# Reading an antibody interface with a Cytophagales receiver domain

The target is a cyclic-phosphate processing Receiver domain-containing protein from Cytophagales, possibly a single domain of it. The site is mostly helical, with hydrophobic and aromatic side chains among polar and charged ones.

Target sequence: MTNYKLYIDDIRTPKTSGWVVVRSFDEFVYTIKRKGIPSEISFDHDLGWDYINNQEMKSGYDCAKWLVENDILIQNFNVHSANPVGAKNISCLLENFIRFKEKYEYA

Starting antibody Fv: VH: EVQLVQSGAEVKKPGASVKVSCKASGYIFLGYDIHWVRQAPGQGLEWIGGIFPLGRKTVYRRKFQGRVTMTADTSTSTVYMELSSLRSEDTAVYYCARDEHPIGLSVWGQGTLVTVSS VL: DVQVTQSPSSLSASVGDRVTITCRSSQSLIDSDGKNSLSWYLHKPGKAPQLLIYEASNRASGVPDRFSGSGSGTDFTLTISSLQPEDFATYYCMQDSKAPLTFGQGTKVEIK

Predicted starting complex, target first:
Amino acid sequence: MTNYKLYIDDIRTPKTSGWVVVRSFDEFVYTIKRKGIPSEISFDHDLGWDYINNQEMKSGYDCAKWLVENDILIQNFNVHSANPVGAKNISCLLENFIRFKEKYEYA
Amino acid sequence: EVQLVQSGAEVKKPGASVKVSCKASGYIFLGYDIHWVRQAPGQGLEWIGGIFPLGRKTVYRRKFQGRVTMTADTSTSTVYMELSSLRSEDTAVYYCARDEHPIGLSVWGQGTLVTVSS
Amino acid sequence: DVQVTQSPSSLSASVGDRVTITCRSSQSLIDSDGKNSLSWYLHKPGKAPQLLIYEASNRASGVPDRFSGSGSGTDFTLTISSLQPEDFATYYCMQDSKAPLTFGQGTKVEIK
């Protein structure tokens, strides 16, 4: 198991070293399947526009949903998005999931 | 405005089942677990269990294990609690409540009276 | 199971009185983050419970300043600094440190 940190953002790159950077939902899923569960994730919400299908790309919230759907627990995370609604949605989903698992499934 | 709206009162006979709905609005349904709490006449509040809608992860108080089933319909933002093999002591007002870390049970439904009588 | 016990079971008070209700837990409610998983609720007949205090001392949104919570570990207090007509109700403490979630037996605050 490789211990690594994962940064999801369609444009930006982290200011510190040691991050694996992914630019889309598909890359996010692929990287976790290939490299295993990271020790930390930093989320953006807005991941750009899909010009082929004329719609928004899957968001950082979709990445967080994928983690929960696959029963992947990430205790160390932050949200670096400037979108306050998207940031809250990601944080609430993951924090509530962690609390639920810790209180009711592992207790 | 965050709201939980429950289905109406039910009258049941012993041995029957009841299914109470709790429709959520005003927030992202998938990101918050919903818990069920009841109050029997003259009694305090009693936790029954909870559901995390994304993935339908459930927890039940041991006393209700085997008699309670909680489900969620994400397309309608609705949680259901079904209680089977009803007894007279199951007569109570049943509440759903949204749990939000770190706040707790911050938003409650209006309550559903379930009466079990022969 | 974690038990929480309230005192008193009931009390009579007048508008303007200071009211104190205690809650004692059978185990410490300090979680791994150093916060107390203890909350207080107000409940009137025919209405849903209303959250007043969370994490022992934090006032929930929209709750008047006259409500305050204190305590840590096993001993907690809800204080109403100046009782108002709408405050006559039953008050419950609840722990959510460990499943099952458990409520105190309730404290009924009645008009004198």

Numbering runs sequentially along each chain rather than following an antibody scheme. All structures and outcomes here are computed predictions, plausible but untested by experiment. Each variant is compared with the reference, the best design up to that point.

## Heavy Gly104Gln

What happens when this CDR-H3 glycine gains a polar side chain?

Prediction: Affinity is expected to stay about the same. Glycine has no steady target contact, and glutamine only grazes target Arg99, apparently too little to matter. The starting design remains the reference.

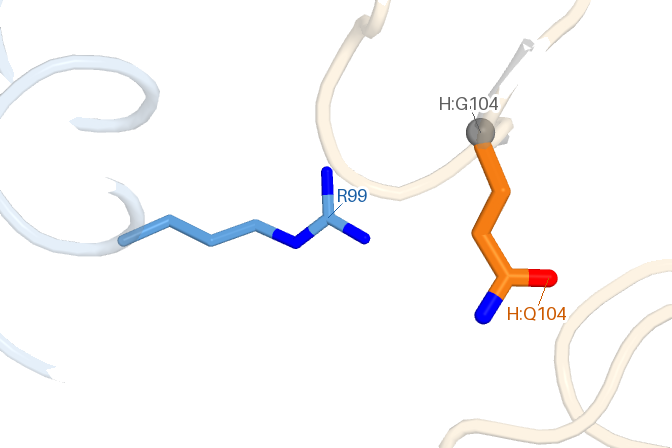
Heavy Gly104Gln near target Arg99, with the old residue gray, the new one orange and the target blue. In every panel, a dashed line is a polar contact in that particular model; the description keeps to bonds found in a majority of the models.

## Heavy His35Trp

How does a larger ring fare at this CDR-H1 position?

Prediction: The variant is predicted to bind far worse. Histidine rests against target Tyr104, whereas with tryptophan no reliable bound arrangement emerges. Crowding is a possible cause, though there are no new contacts to confirm it.

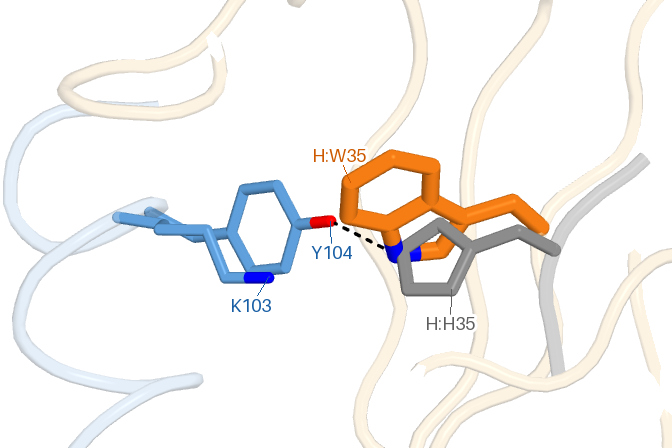
Heavy His35Trp with target Lys103 and Tyr104.

## Heavy Gly31Asn

What does an amide do in place of this CDR-H1 glycine?

Prediction: The mutation is expected to enhance affinity, and the variant becomes the reference. Glycine offers only a backbone hydrogen bond to target Asn96. Asparagine keeps it, lies against target Tyr61 and Leu93, and hydrogen bonds to Tyr61 and the backbone of target Asn89.

Heavy Ile28 also gains contact with Asn89. Together these gains seem to outweigh a new approach between two positive charges, heavy Lys57 and target Lys101.

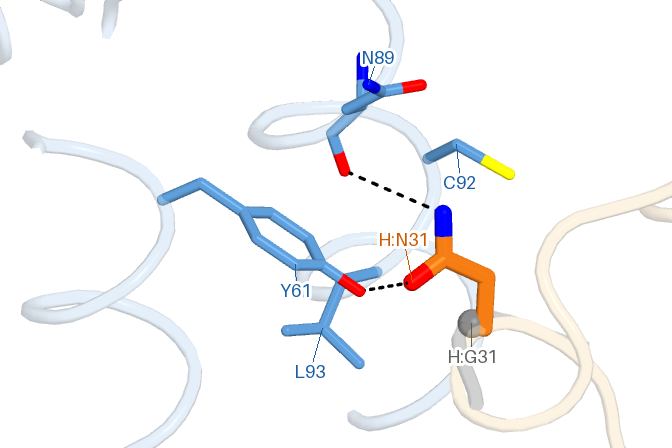
Heavy Gly31Asn with target Tyr61, Asn89, Cys92 and Leu93.

## Heavy Tyr32Arg

What if the neighboring tyrosine becomes a flexible, positively charged residue?

Prediction: Modelled binding is essentially unchanged, so the reference stands. Tyrosine leans on target Cys92, while arginine just brushes Cys92 and Asn96. The salt bridge from light Asp96 to target Lys103 also disappears, without an evident net cost.

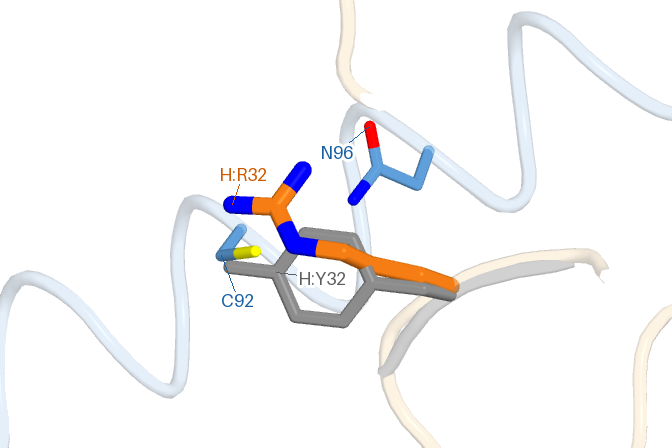
Heavy Tyr32Arg with target Cys92 and Asn96.

## Heavy Asn31Ser

How does a smaller polar residue compare with asparagine in CDR-H1?

Prediction: This variant is predicted to bind worse. Serine preserves the hydrogen bonds to target Tyr61 and Asn96 and the contact with Leu93. It gives up the packing against Tyr61 and the bond to the target Asn89 backbone, suggesting that asparagine's extra reach matters.

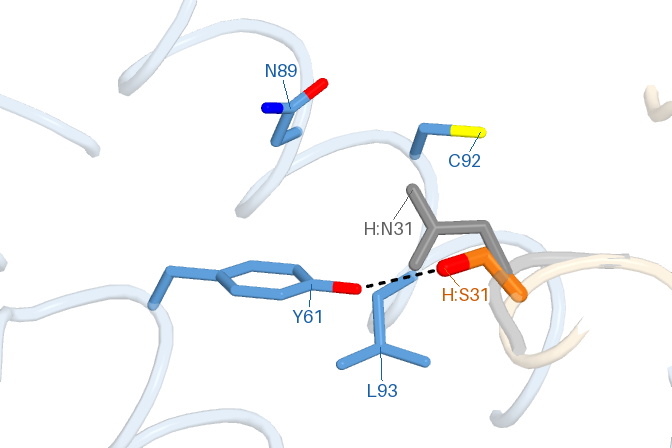
Heavy Asn31Ser with target Tyr61, Asn89, Cys92 and Leu93.

## Heavy Leu54Arg

What follows when a charged residue replaces this CDR-H2 leucine?

Prediction: The mutation is expected to reduce affinity sharply. Both residues contact target Lys65, Val68, Glu69 and Leu93, and arginine adds a salt bridge to Glu69. However, heavy Phe52 loses target Val68, and heavy Ile28 loses target Asn89. The longer, charged side chain probably disturbs the hydrophobic fit more than a salt bridge can repay.

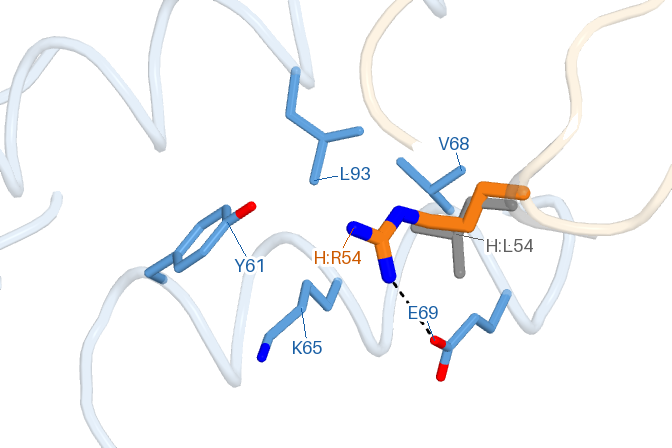
Heavy Leu54Arg with target Tyr61, Lys65, Val68, Glu69 and Leu93.

## Heavy Tyr32Leu

Does it matter if the CDR-H1 tyrosine becomes aliphatic?

Prediction: Expected affinity hardly moves, and tyrosine stays. Its packing against target Cys92 gives way to glancing contacts with Cys92 and Asn96. As with arginine, the aromatic ring appears dispensable.

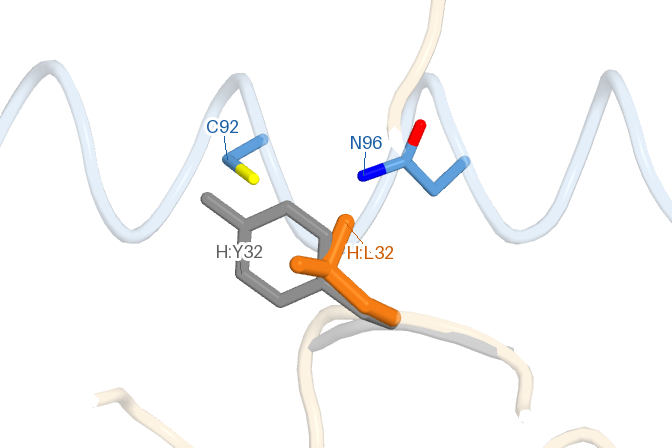
Heavy Tyr32Leu with target Cys92 and Asn96.

## Heavy Phe52Trp

What comes of exchanging one aromatic residue for another in CDR-H2?

Prediction: Much worse binding is predicted. Phenylalanine nestles among target Val68, Leu93, Asn96, Phe97 and Phe100. The tryptophan variant cannot be placed with confidence, so we can only infer that its double ring is too bulky for this space.

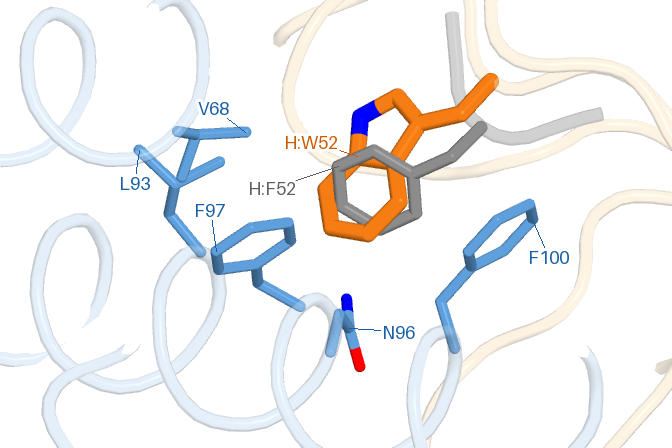
Heavy Phe52Trp with target Val68, Leu93, Asn96, Phe97 and Phe100.

## Light Leu101Val

What does shortening this CDR-L3 side chain do?

Prediction: The variant is predicted to bind about as well as the reference, which is retained. Leucine and valine both meet target Tyr104, and either seems to give its ring enough nonpolar surface.

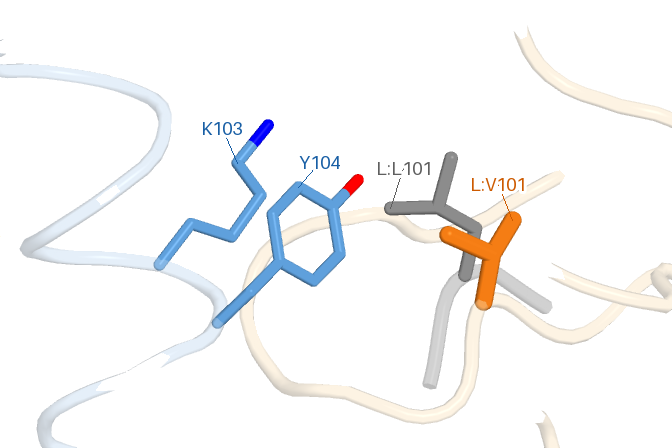
Light Leu101Val with target Lys103 and Tyr104.

## Light Ser97Phe

And if a small CDR-L3 residue becomes a large aromatic one?

Prediction: No appreciable change in affinity is expected, and serine stays. Both residues merely skim target Lys103. Light Ala99 gains a backbone-to-backbone hydrogen bond with Lys103, and heavy Lys57 is no longer close to target Lys101. The contacts do not explain why these shifts bring no benefit.

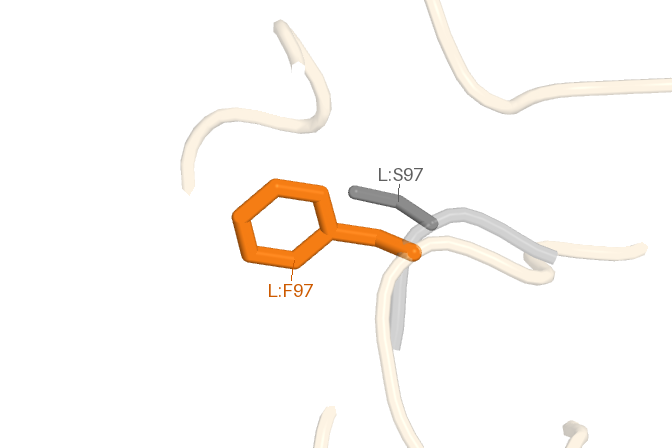
Light Ser97Phe, with no target residue near enough to be drawn.

## Heavy Phe52His

How does a smaller, polar ring behave in place of the CDR-H2 phenylalanine?

Prediction: Histidine is expected to reduce affinity. It keeps target Phe97 and Phe100 but loses Val68, Leu93 and Asn96. Packing also lapses between heavy Asn31 and target Tyr61, and between light Leu101 and target Tyr104. Taken with tryptophan, this suggests a space matched to phenylalanine in size and hydrophobicity.

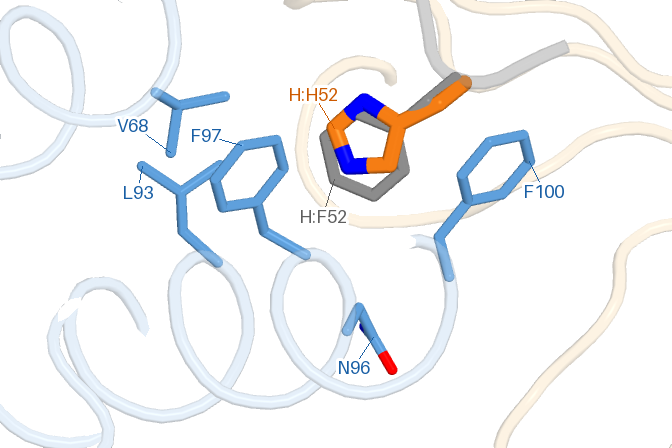
Heavy Phe52His with target Val68, Leu93, Asn96, Phe97 and Phe100.

## Heavy Gly55Ser

What is the effect of giving this CDR-H2 glycine a short side chain?

Prediction: The variant is predicted to bind better and becomes the reference, with heavy Asn31 carried along. Glycine makes no lasting contact, while serine settles against target Val68 and Phe97, probably filling a small gap. The like-charge approach of heavy Lys57 to target Lys101 also vanishes, although that brings no evident gain in light Ser97Phe.

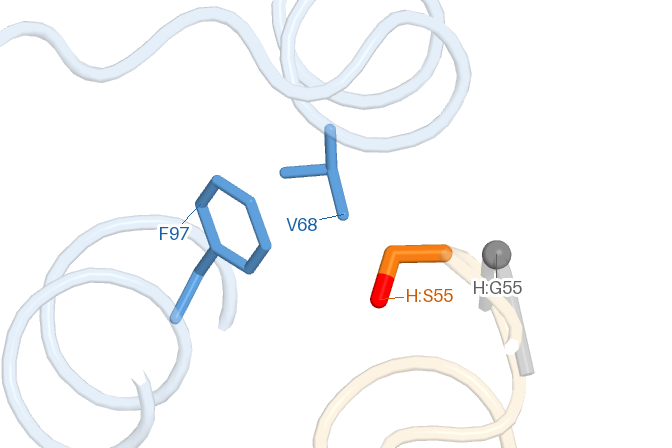
Heavy Gly55Ser with target Val68 and Phe97.

## Heavy Leu54Tyr

What if the adjacent leucine becomes a ring bearing a hydroxyl?

Prediction: A large drop in affinity is expected. Tyrosine retains leucine's contacts with target Lys65, Val68 and Glu69 and adds a hydrogen bond to Glu69. It loses Leu93, however, and heavy Ser55 parts from target Val68. As with arginine, a polar bond seems a poor trade for close hydrophobic packing.

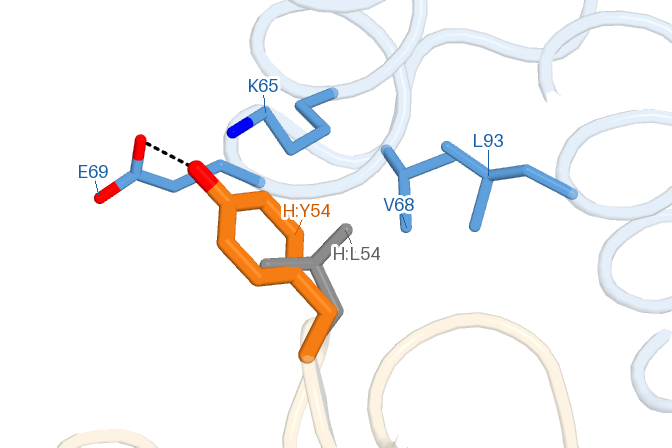
Heavy Leu54Tyr with target Lys65, Val68 and Glu69.

## Heavy Tyr32Val

Where does valine rank against the CDR-H1 tyrosine?

Prediction: This variant is predicted to bind far worse. Valine loses target Cys92 and scarcely reaches Asn96, while heavy Ser55 loses target Val68. Arginine and leucine, tolerated in an earlier reference, both still graze Cys92. Valine may be too short, or its branching near the backbone may shift the loop.

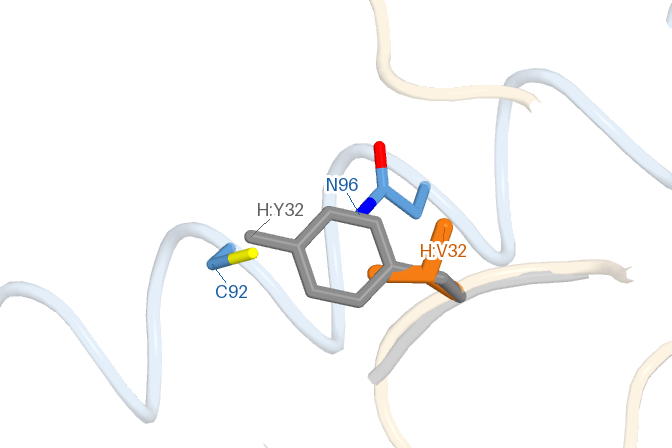
Heavy Tyr32Val with target Cys92 and Asn96.

## Light Leu101Val alongside heavy Ser55

How does this CDR-L3 mutation fare in the current reference?

Prediction: Modelled affinity is again about level, and leucine is kept. Both side chains still sit against target Tyr104, so the tolerance holds in both backgrounds.

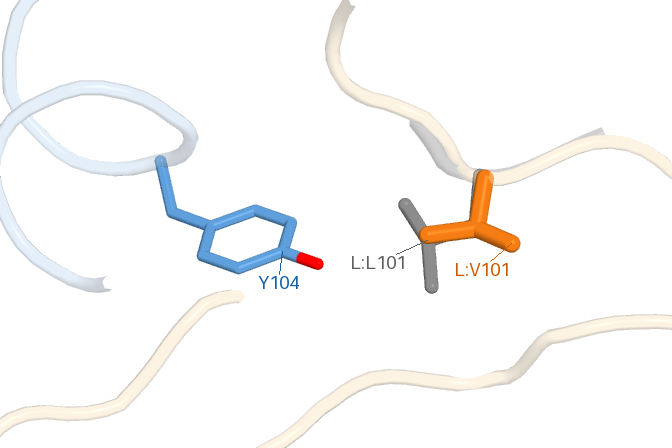
Light Leu101Val with target Tyr104.

## Heavy Asp33Ser

What happens when this CDR-H1 aspartate becomes smaller and neutral?

Prediction: The mutation is expected to enhance affinity and joins the reference. Both residues touch target Phe100, but serine plausibly suits that nonpolar ring better than a carboxylate, which is costly to shield from water.

Elsewhere, heavy Tyr32 gains contact with target Asn96, heavy His35 meets target Phe100, and heavy Tyr60 forms a backbone hydrogen bond to target Tyr106. These changes apparently outweigh heavy His101 losing its hydrogen bond and packing with target Arg99.

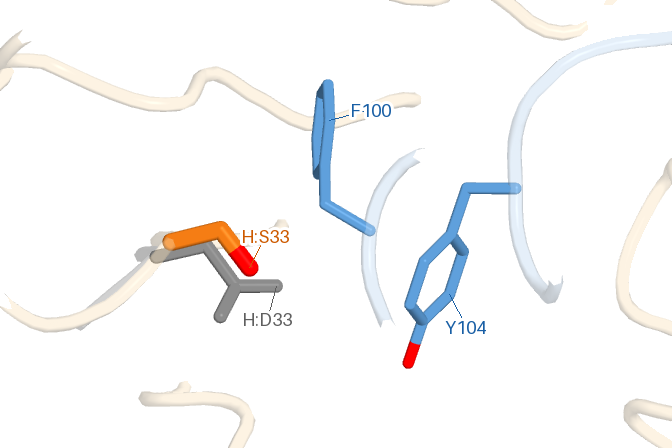
Heavy Asp33Ser with target Phe100 and Tyr104.

## What this target wants from a binder

The best design carries heavy Gly31Asn/Asp33Ser/Gly55Ser with an unchanged light chain. It is predicted to bind far better than the start, and its interface is modelled with confidence.

Final sequence: VH: EVQLVQSGAEVKKPGASVKVSCKASGYIFLNYSIHWVRQAPGQGLEWIGGIFPLSRKTVYRRKFQGRVTMTADTSTSTVYMELSSLRSEDTAVYYCARDEHPIGLSVWGQGTLVTVSS VL: DVQVTQSPSSLSASVGDRVTITCRSSQSLIDSDGKNSLSWYLHKPGKAPQLLIYEASNRASGVPDRFSGSGSGTDFTLTISSLQPEDFATYYCMQDSKAPLTFGQGTKVEIK

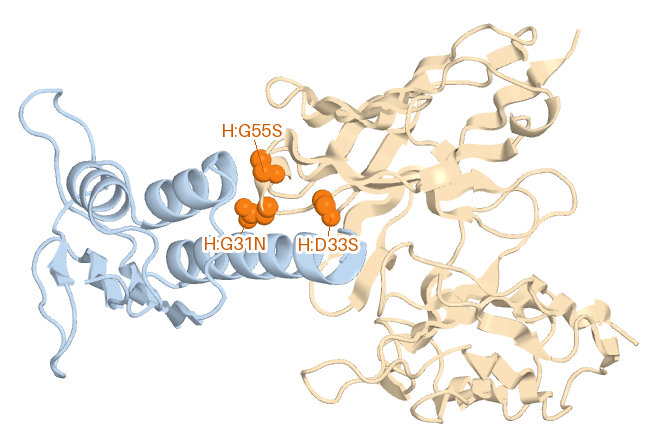
The whole final complex, with the target pale blue, the binder pale orange and side chains that differ from the start as orange spheres.

The predictions favor a closely fitted CDR-H2 on the hydrophobic patch around target Val68, Leu93 and Phe97: phenylalanine at heavy 52, leucine at 54 and a small serine at 55. In CDR-H1 they favor asparagine at heavy 31, reaching target Tyr61, neutral serine at heavy 33 beside target Phe100, and histidine at heavy 35 against target Phe100 and Tyr104.

Salt bridges surround this core in the final model: heavy Lys57 with target Asp71, heavy Asp99 and light Asp96 with target Arg99, and light Asp31 and Asp96 with target Lys103. None of these binder residues is mutated, so their individual worth is uncertain.

There is latitude for glutamine at heavy 104, arginine or leucine at heavy 32, phenylalanine at light 97 and valine at light 101. The predictions disfavor tryptophan at heavy 35 or 52, histidine at heavy 52, valine at heavy 32 and shortening heavy Asn31. They also argue against trading heavy Leu54 for arginine or tyrosine, even though each adds a polar bond to the target.